# Side-chain swaps in an antibody against molybdopterin converting factor

The target is the small subunit of bacterial molybdopterin converting factor: MVKVTVKLFATLQTGRFEIRNEEFEDGVTVNDVMCKYGLTKGQVLLILINGRHADYETPLAQGDTVALFPPIGGG

The starting antibody Fv, with heavy (H:) and light (L:) chains each numbered sequentially: VH: EVQLVESGGGLVQPGGSLRLSCAASGFTFSYYEMNWVRQAPGKGLEWVANINAYDGEQYYVDSVRGRFTISRDNAKNSLYLQMNSLRAEDTAVYYCARTDYRRETATIVGMAYWGQGTLVTVSS VL: DIQMTQSPSTLSASVGDRVTITCRASQSIHKWLAWYQQKPRKAPKLLIYKASNLQSGVPSRFSGSGSGTEFTLTISSLQPDDFATYYCQQLDMPPYTFGGGTKVEIK

In silico complex, binder last:
């Protein structure tokens, strides 16, 4: 199990949260975290892990902070 | 079409100050992280500073930290670089550049759109 | 700061040659590397992003490879339009450091 801090920005917070501490199984990816919260790939524009750029398939490690950002300005 | 137009370059003495502007058009400026990149005559590219779109956080190359301030005015579609305590080594063409990303993969791309640059000369 | 070391600094080649340019990072930048072409008195043009992805409008003779700390830009058959200086840039984290450049001169 790995402990991860999940931060959601702007419209991603609606019906969810701003920041949450979570536990996931080893090998968890950014996409797995998104699926837990009902987030689809079209809803996320930028992914940072500990302030560094990442993608949907990047695995999370113990103590990571993942930040998810939506497209700014709704369509 | 995306356009970035720098202005404010010129001749200044060491220790002086100068303010660069970058006027943006053809895209929603407030959505994008913006960068200053400089190139000394006959030399390579040097990333100088950026300001992100989400919370306005700023990063600087060490050689300018404490002397340069990047800022933006989203209402005016403008990026700025306030340069203080200028040195001869700050002589360069200064480019404004937009950070791009691939929406399909939510991944950083790089700088696909650049201005034409504005020359800053720091000389006695 | 992540240092980017680019080699060679200058190379001479003939039209039709295969050209290879190398960029080395001081620490892993995963795949977050871009390649740019710059012609005299012009702004840089993005060629390759995420180490190996071709930017729209860039000829297919350009390709990129590598991950971690070692990256390569290849021009499979050099054309007259490819006379330029090439830069790599890491985009893993600020400061977004450039390599020192490679000037490609046509013999």
């Amino acid at each position: 199990m790995v402990k991860v801090t999940v931060k959601l920005f702007a419209t991603l917070q609606t019906g969810r949260f701003e920041i949450r501490n979570e536990e996931f199984e080893d090998g968890v990816t950014v996409n797995d975290v998104m699926c837990k919260y009902g987030l689809t790939k079209g809803q996320v524009l930028l992914i940072l892990i500990n302030g560094r750029h990442a993608d949907y398939e990047t695995p999370l490690a113990q103590g990571d902070t993942v930040a998810l950002f939506p497209p700014i300005g709704g369509g | 079409e995306v356009q970035l137009v720098e202005s404010g370059g010129g001749l200044v003495q060491p220790g002086g100050s100068l303010r660069l502007s970058c006027a943006a058009s053809g895209f929603t400026f407030s959505y994008y992280e913006m960068n200053w990149v400089r190139q000394a005559p006959g030399k390579g590219l040097e990333w100088v500073a950026n300001i992100n779109a989400y919370d306005g956080e700023q990063y600087y190359v060490d050689s300018v930290r404490g002397r340069f301030t990047i800022s933006r005015d989203n209402a005016k579609n403008s990026l700025y670089l306030q340069m203080n305590s200028l040195r001869a080594e700050d002589t360069a063409v200064y480019y404004c550049a937009r950070t791009d990303y691939r929406r399909e993969t939510a991944t950083i791309v790089g700088m696909a759109y650049w201005g034409q640059g504005t020359l800053v000369t720091v000389s006695s | 700061d992540i240092q980017m070391t680019q080699s060679p600094s200058t190379l001479s080649a003939s039209v039709g040659d295969r050209v290879t340019i190398t960029c080395r990072a001081s620490q892993s930048i995963h795949k977050w590397l871009a390649w740019y072409q710059q012609k005299p008195r012009k702004a840089p043009k993005l060629l390759i992003y995420k180490a190996s992805n071709l930017q729209s409008g860039v000829p297919s003779r350009f390709s990129g490879s590598g991950s971690g700390t070692e990256f390569t830009l290849t021009i499979s058959s050099l054309q007259p339009d490819d006379f330029a200086t090439y830069y790599c840039q890491q985009l893993d984290m600020p400061p977004y450091t450039f390599g020192g450049g490679t000037k490609v001169e046509i013999k």

All structures and binding effects here were predicted by computer, not measured.

## 1. H:A106->S + H:T107->N + L:M93->Y

In CDR-H3, H:A106 nestled against the target's V44, L45, I47 and Y56, and H:T107 touched D55. In CDR-L3, L:M93 lay against R52. With all three swapped, predicted affinity decreased sharply, and the variant could not be placed reliably on the target. Serine may have suited the greasy patch poorly, but no single swap could be blamed.

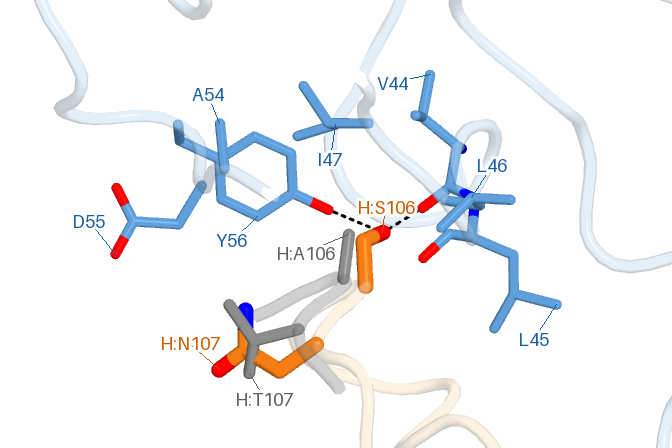
H:A106->S and H:T107->N near the target's V44, L45, I47, D55 and Y56, with old side chains gray, new ones orange and target residues blue. In every panel, a dashed line is a polar contact in that particular model; only those that persist from model to model count as bonds in the text.

## 2. H:T105->R

H:T105, in CDR-H3, only grazed the target's D55 and Y56. The arginine variant was expected to be a weaker binder. Its position on the target was uncertain, leaving the cause unclear.

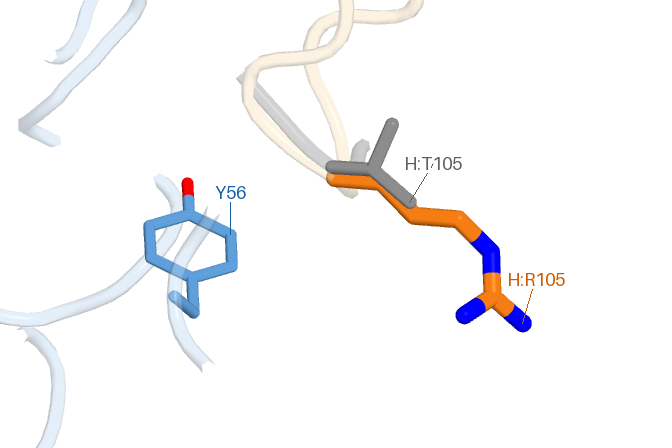
H:T105->R beside the target's Y56.

## 3. H:Y54->L

The ring of H:Y54, in CDR-H2, rested on the target's L46, F69 and I72. Predicted affinity decreased with leucine, and no dependable binding arrangement emerged. Although also hydrophobic, leucine perhaps covered this patch less well than a broad ring.

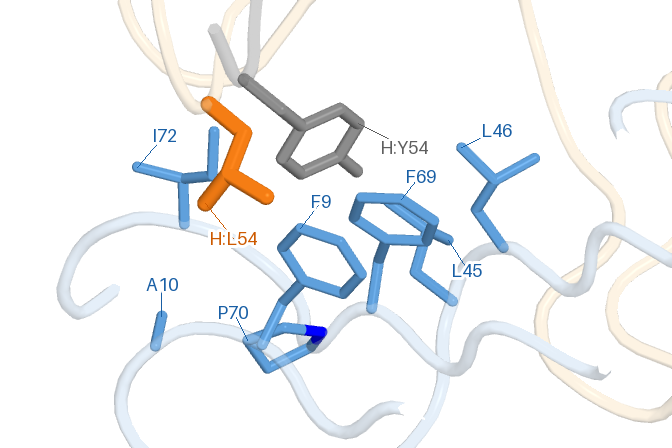
H:Y54->L near the target's L46, F69 and I72.

## 4. H:A106->T

This swap alone replaced the alanine lying against the target's V44, L45, I47 and Y56. The variant was expected to be a much weaker binder, and its placement was again unreliable. Both replacements at this position added bulk and a hydroxyl, suggesting a tight, nonpolar site.

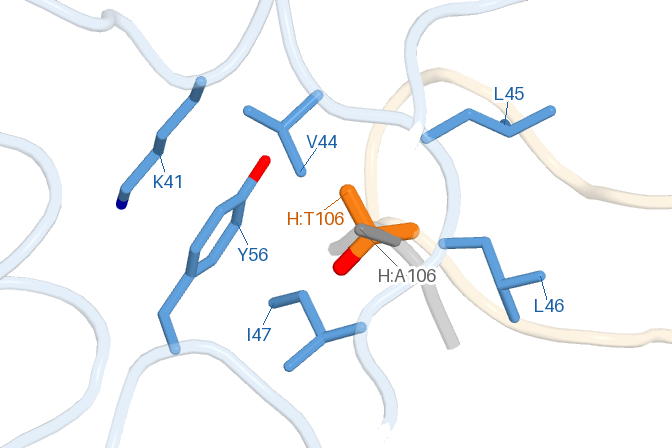
H:A106->T among the target's V44, L45, I47 and Y56.

## 5. L:Y96->S

L:Y96, in CDR-L3, hydrogen-bonded to the target's H53. Serine left predicted affinity essentially unchanged, so the starting sequence remained the working design. The short side chain made no lasting contact, and packing slipped at the target's V44, L46 and D55. A new L:K50 salt bridge to D55 and an L:L91 backbone hydrogen bond to H53 may have compensated.

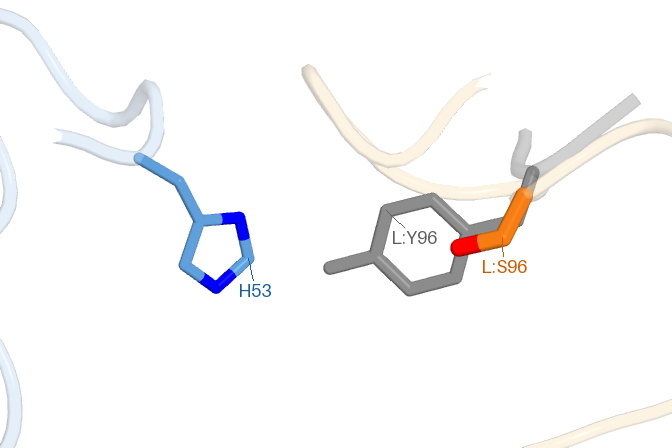
L:Y96->S beside the target's H53.

## 6. L:K31->R

L:K31, in CDR-L1, formed a salt bridge with the target's D55. Predicted affinity stayed about level with arginine, and the swap was dropped. Arginine did not keep the bridge, and CDR-H3 lost packing on V44 and D55. However, L:K50 paired with D55 and L:Y96 leaned on H53, so the aspartate apparently accepted either lysine as its partner.

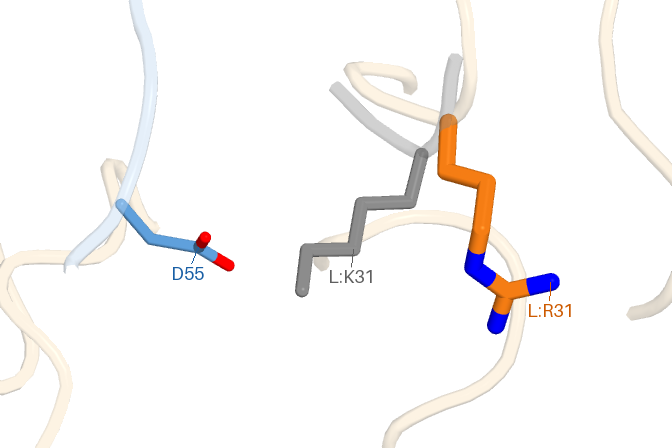
L:K31->R near the target's D55.

## 7. H:A53->Y

H:A53, in CDR-H2, scarcely reached the target's I72. The tyrosine variant was expected to be a stronger binder and became the working design. The new side chain lay against I72 and G73 and hydrogen-bonded to the backbone of P70, while H:Y54 gave up its I72 contact. Tyrosine probably filled unused space, offering a ring for packing and a hydroxyl for the exposed backbone.

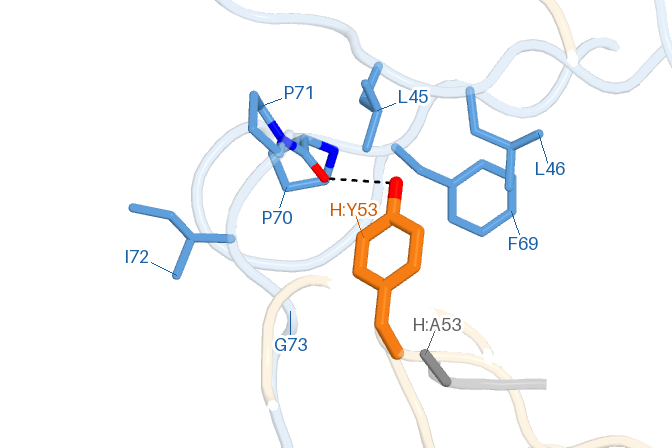
H:A53->Y alongside the target's P70, I72 and G73.

## 8. H:Y101->R

In the working design, H:Y101 of CDR-H3 touched the target's L45, L46 and H53. Predicted affinity increased with arginine, which was carried forward. It retained only the L45 packing, but H:T105 gained a backbone-to-backbone hydrogen bond with Y56, H:T107 hydrogen-bonded to D55, and L:K50 replaced L:K31 as the salt-bridge partner of D55. The benefit may thus have come from the loop settling differently.

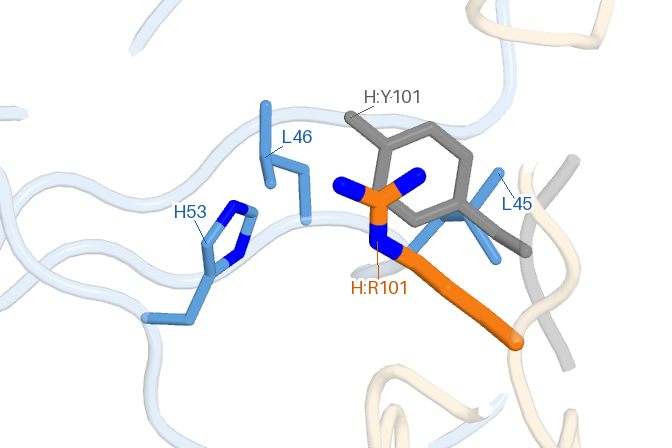
H:Y101->R near the target's L45, L46 and H53.

## 9. H:E104->D

H:E104, in CDR-H3, made only glancing contact with the target's K41 and Y56. Shortening it to aspartate increased predicted affinity, and the swap was kept. The charge was the same and the contacts were just as faint, so they did not explain the gain.

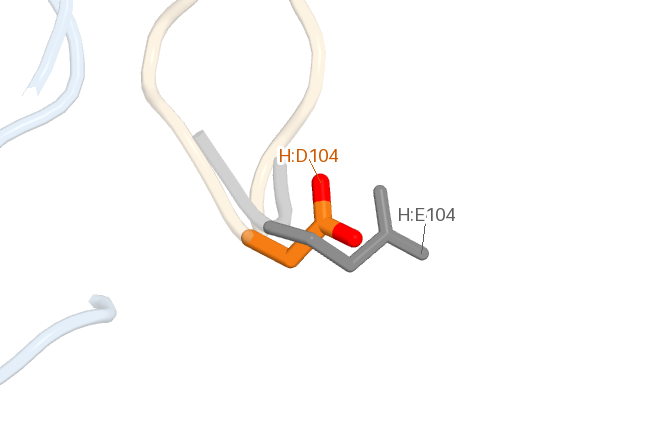
H:E104->D, with no target residue close enough to draw.

## 10. H:Y31->H + L:L91->T + L:P94->L

H:Y31, in CDR-H1, rested on the target's I72. In CDR-L3, L:L91 brushed H53 and L:P94 had no consistent target contact. Together, the swaps gave a variant expected to be a stronger binder, and all three entered the working design. H:H31 only skimmed P71 and I72, L:T91 made a backbone hydrogen bond to H53, and L:L94 stayed out of contact. The new bond may have helped, but the individual contributions could not be separated.

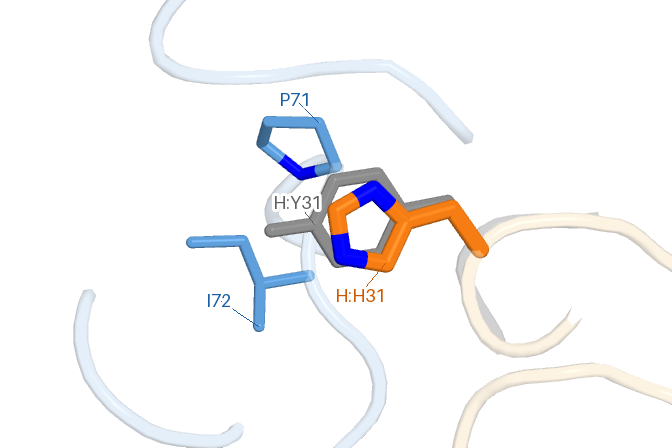
H:Y31->H near the target's P71 and I72.

## 11. L:T91->Y

L:T91 held the target's H53 through that backbone hydrogen bond. Tyrosine brought a large decrease in predicted affinity. It hardly met H53, and a hydrogen bond that H:R101 had by then formed with H53 also vanished. H:Y53 picked up L45, but H:A106 lost L45 and I47. The ring, bulkier than leucine or threonine, probably displaced CDR-H3.

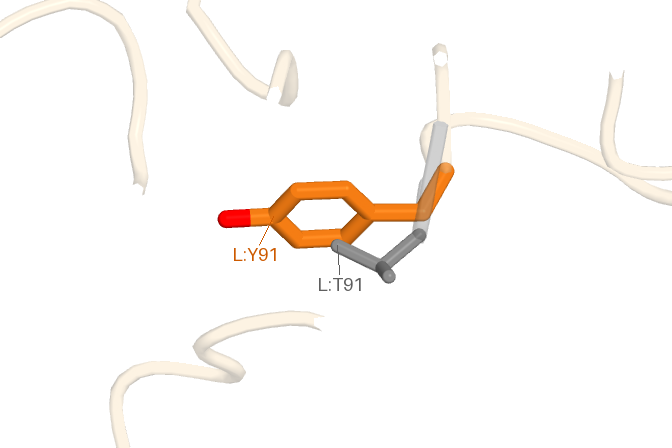
L:T91->Y, with no target residue near enough to show.

## 12. H:I108->V

H:I108, in CDR-H3, pressed against the target's H53. The valine variant was expected to be a weaker binder. It still touched H53, but with one carbon fewer it may have fitted less snugly.

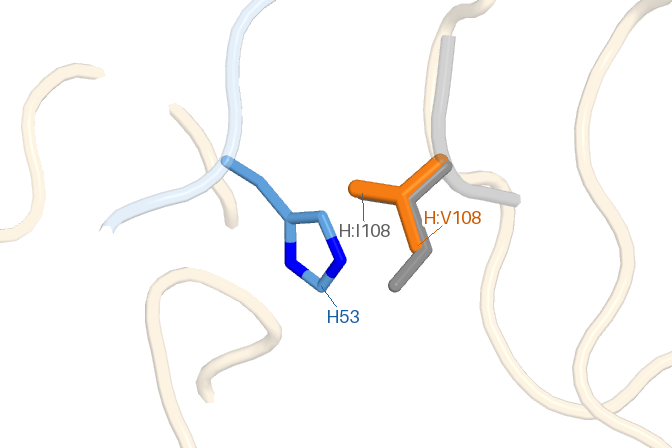
H:I108->V against the target's H53.

## 13. H:I108->Q

The same isoleucine, packed against the target's H53, was next swapped for glutamine. Predicted affinity decreased steeply. Glutamine kept the packing and hydrogen-bonded to H53, and L:Y96 gained a hydrogen bond there too, but L:T91 and L:D92 each lost a backbone hydrogen bond to it. Taken with valine, this suggested a need for a full-sized nonpolar side chain that left the surrounding bonds undisturbed.

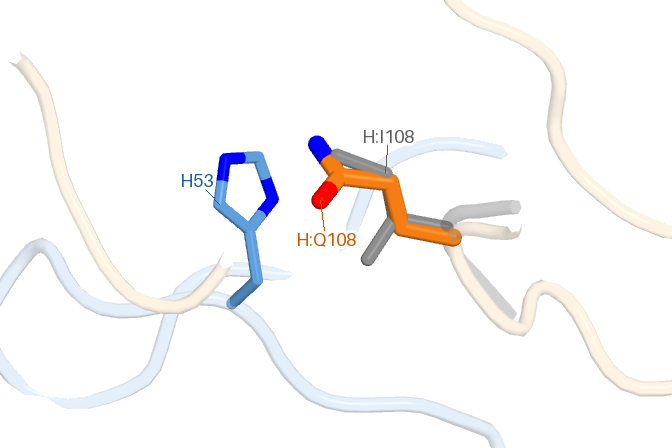
H:I108->Q beside the target's H53.

## 14. L:I29->Y

L:I29, in CDR-L1, had only marginal contact with the target's R52. With tyrosine, the antibody was expected to be a far weaker binder. The contact remained marginal, while L:S28 lost its backbone hydrogen bond to R52 and H:A106 came away from L45 and I47. New contacts from H:Y53 to L45 and L:Y96 to H53 did not compensate. This position usually supports the loop from within, so the ring may have distorted it.

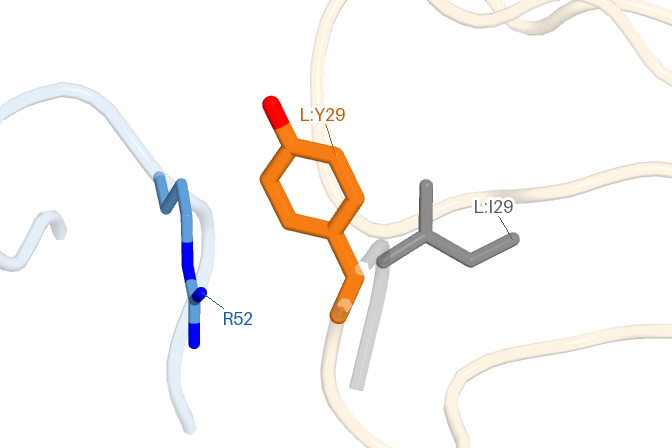
L:I29->Y near the target's R52.

## 15. H:Y53->D

H:Y53 covered the target's L46, I72 and G73 and hydrogen-bonded to the backbone of P70. Predicted affinity decreased greatly with aspartate. It kept G73 and made a backbone-to-backbone hydrogen bond with G74, but lost the rest. Like the original alanine, it was probably too short to span the patch, and it also put a charge beside nonpolar residues.

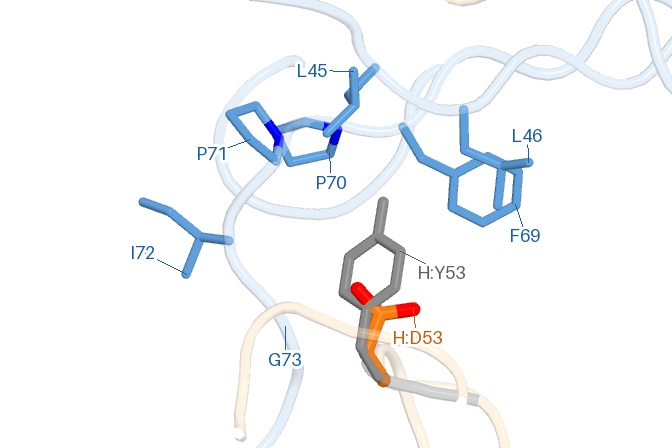
H:Y53->D near the target's L46, P70, I72 and G73.

## The final design and what the target wants

The best design was variant 10, carrying H:Y31->H + H:A53->Y + H:Y101->R + H:E104->D + L:L91->T + L:P94->L. It was expected to be a much stronger binder than the start, and its interface was modelled with confidence.

Its sequence: VH: EVQLVESGGGLVQPGGSLRLSCAASGFTFSHYEMNWVRQAPGKGLEWVANINYYDGEQYYVDSVRGRFTISRDNAKNSLYLQMNSLRAEDTAVYYCARTDRRRDTATIVGMAYWGQGTLVTVSS VL: DIQMTQSPSTLSASVGDRVTITCRASQSIHKWLAWYQQKPRKAPKLLIYKASNLQSGVPSRFSGSGSGTEFTLTISSLQPDDFATYYCQQTDMLPYTFGGGTKVEIK

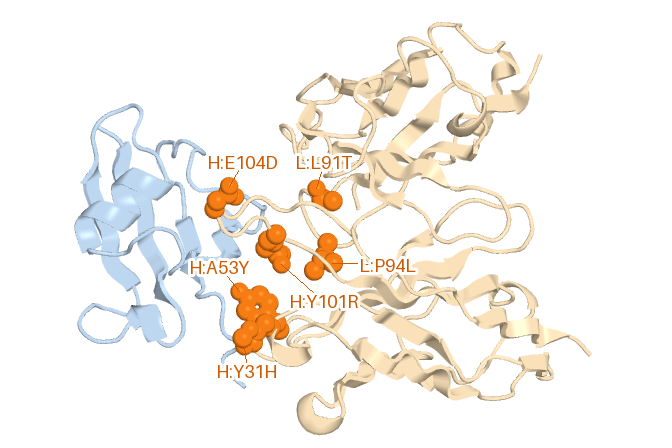
The whole final complex, with the target pale blue, the antibody pale orange and the side chains that differ from the start as orange spheres.

On the target's hydrophobic surface, the predictions favored two kinds of side chain: tyrosines at H:53 and H:54 to cover L46, F69 and I72, and a small alanine at H:106 against L45, I47 and Y56. They also preferred arginine to tyrosine at H:101, between L45 and H53, and, for unclear reasons, aspartate to glutamate at H:104.

The target's R52 to D55 stretch anchored the polar side. In the favored arrangement, H53 was enclosed by H:I108, L:W32 and L:Y96, with backbone hydrogen bonds from L:T91 and L:D92. The acidic L:D92 paired with R52, while the basic L:K50 met D55 and E57. L:Y96 and L:K31 each tolerated a swap in the starting design.

The predictions argued against bulky rings at L:29 and L:91, larger polar residues at H:106, arginine at H:105, loss of either CDR-H2 tyrosine, and a shorter or polar side chain at H:108. A new hydrogen bond was not favored when it came at the cost of established packing or backbone bonds.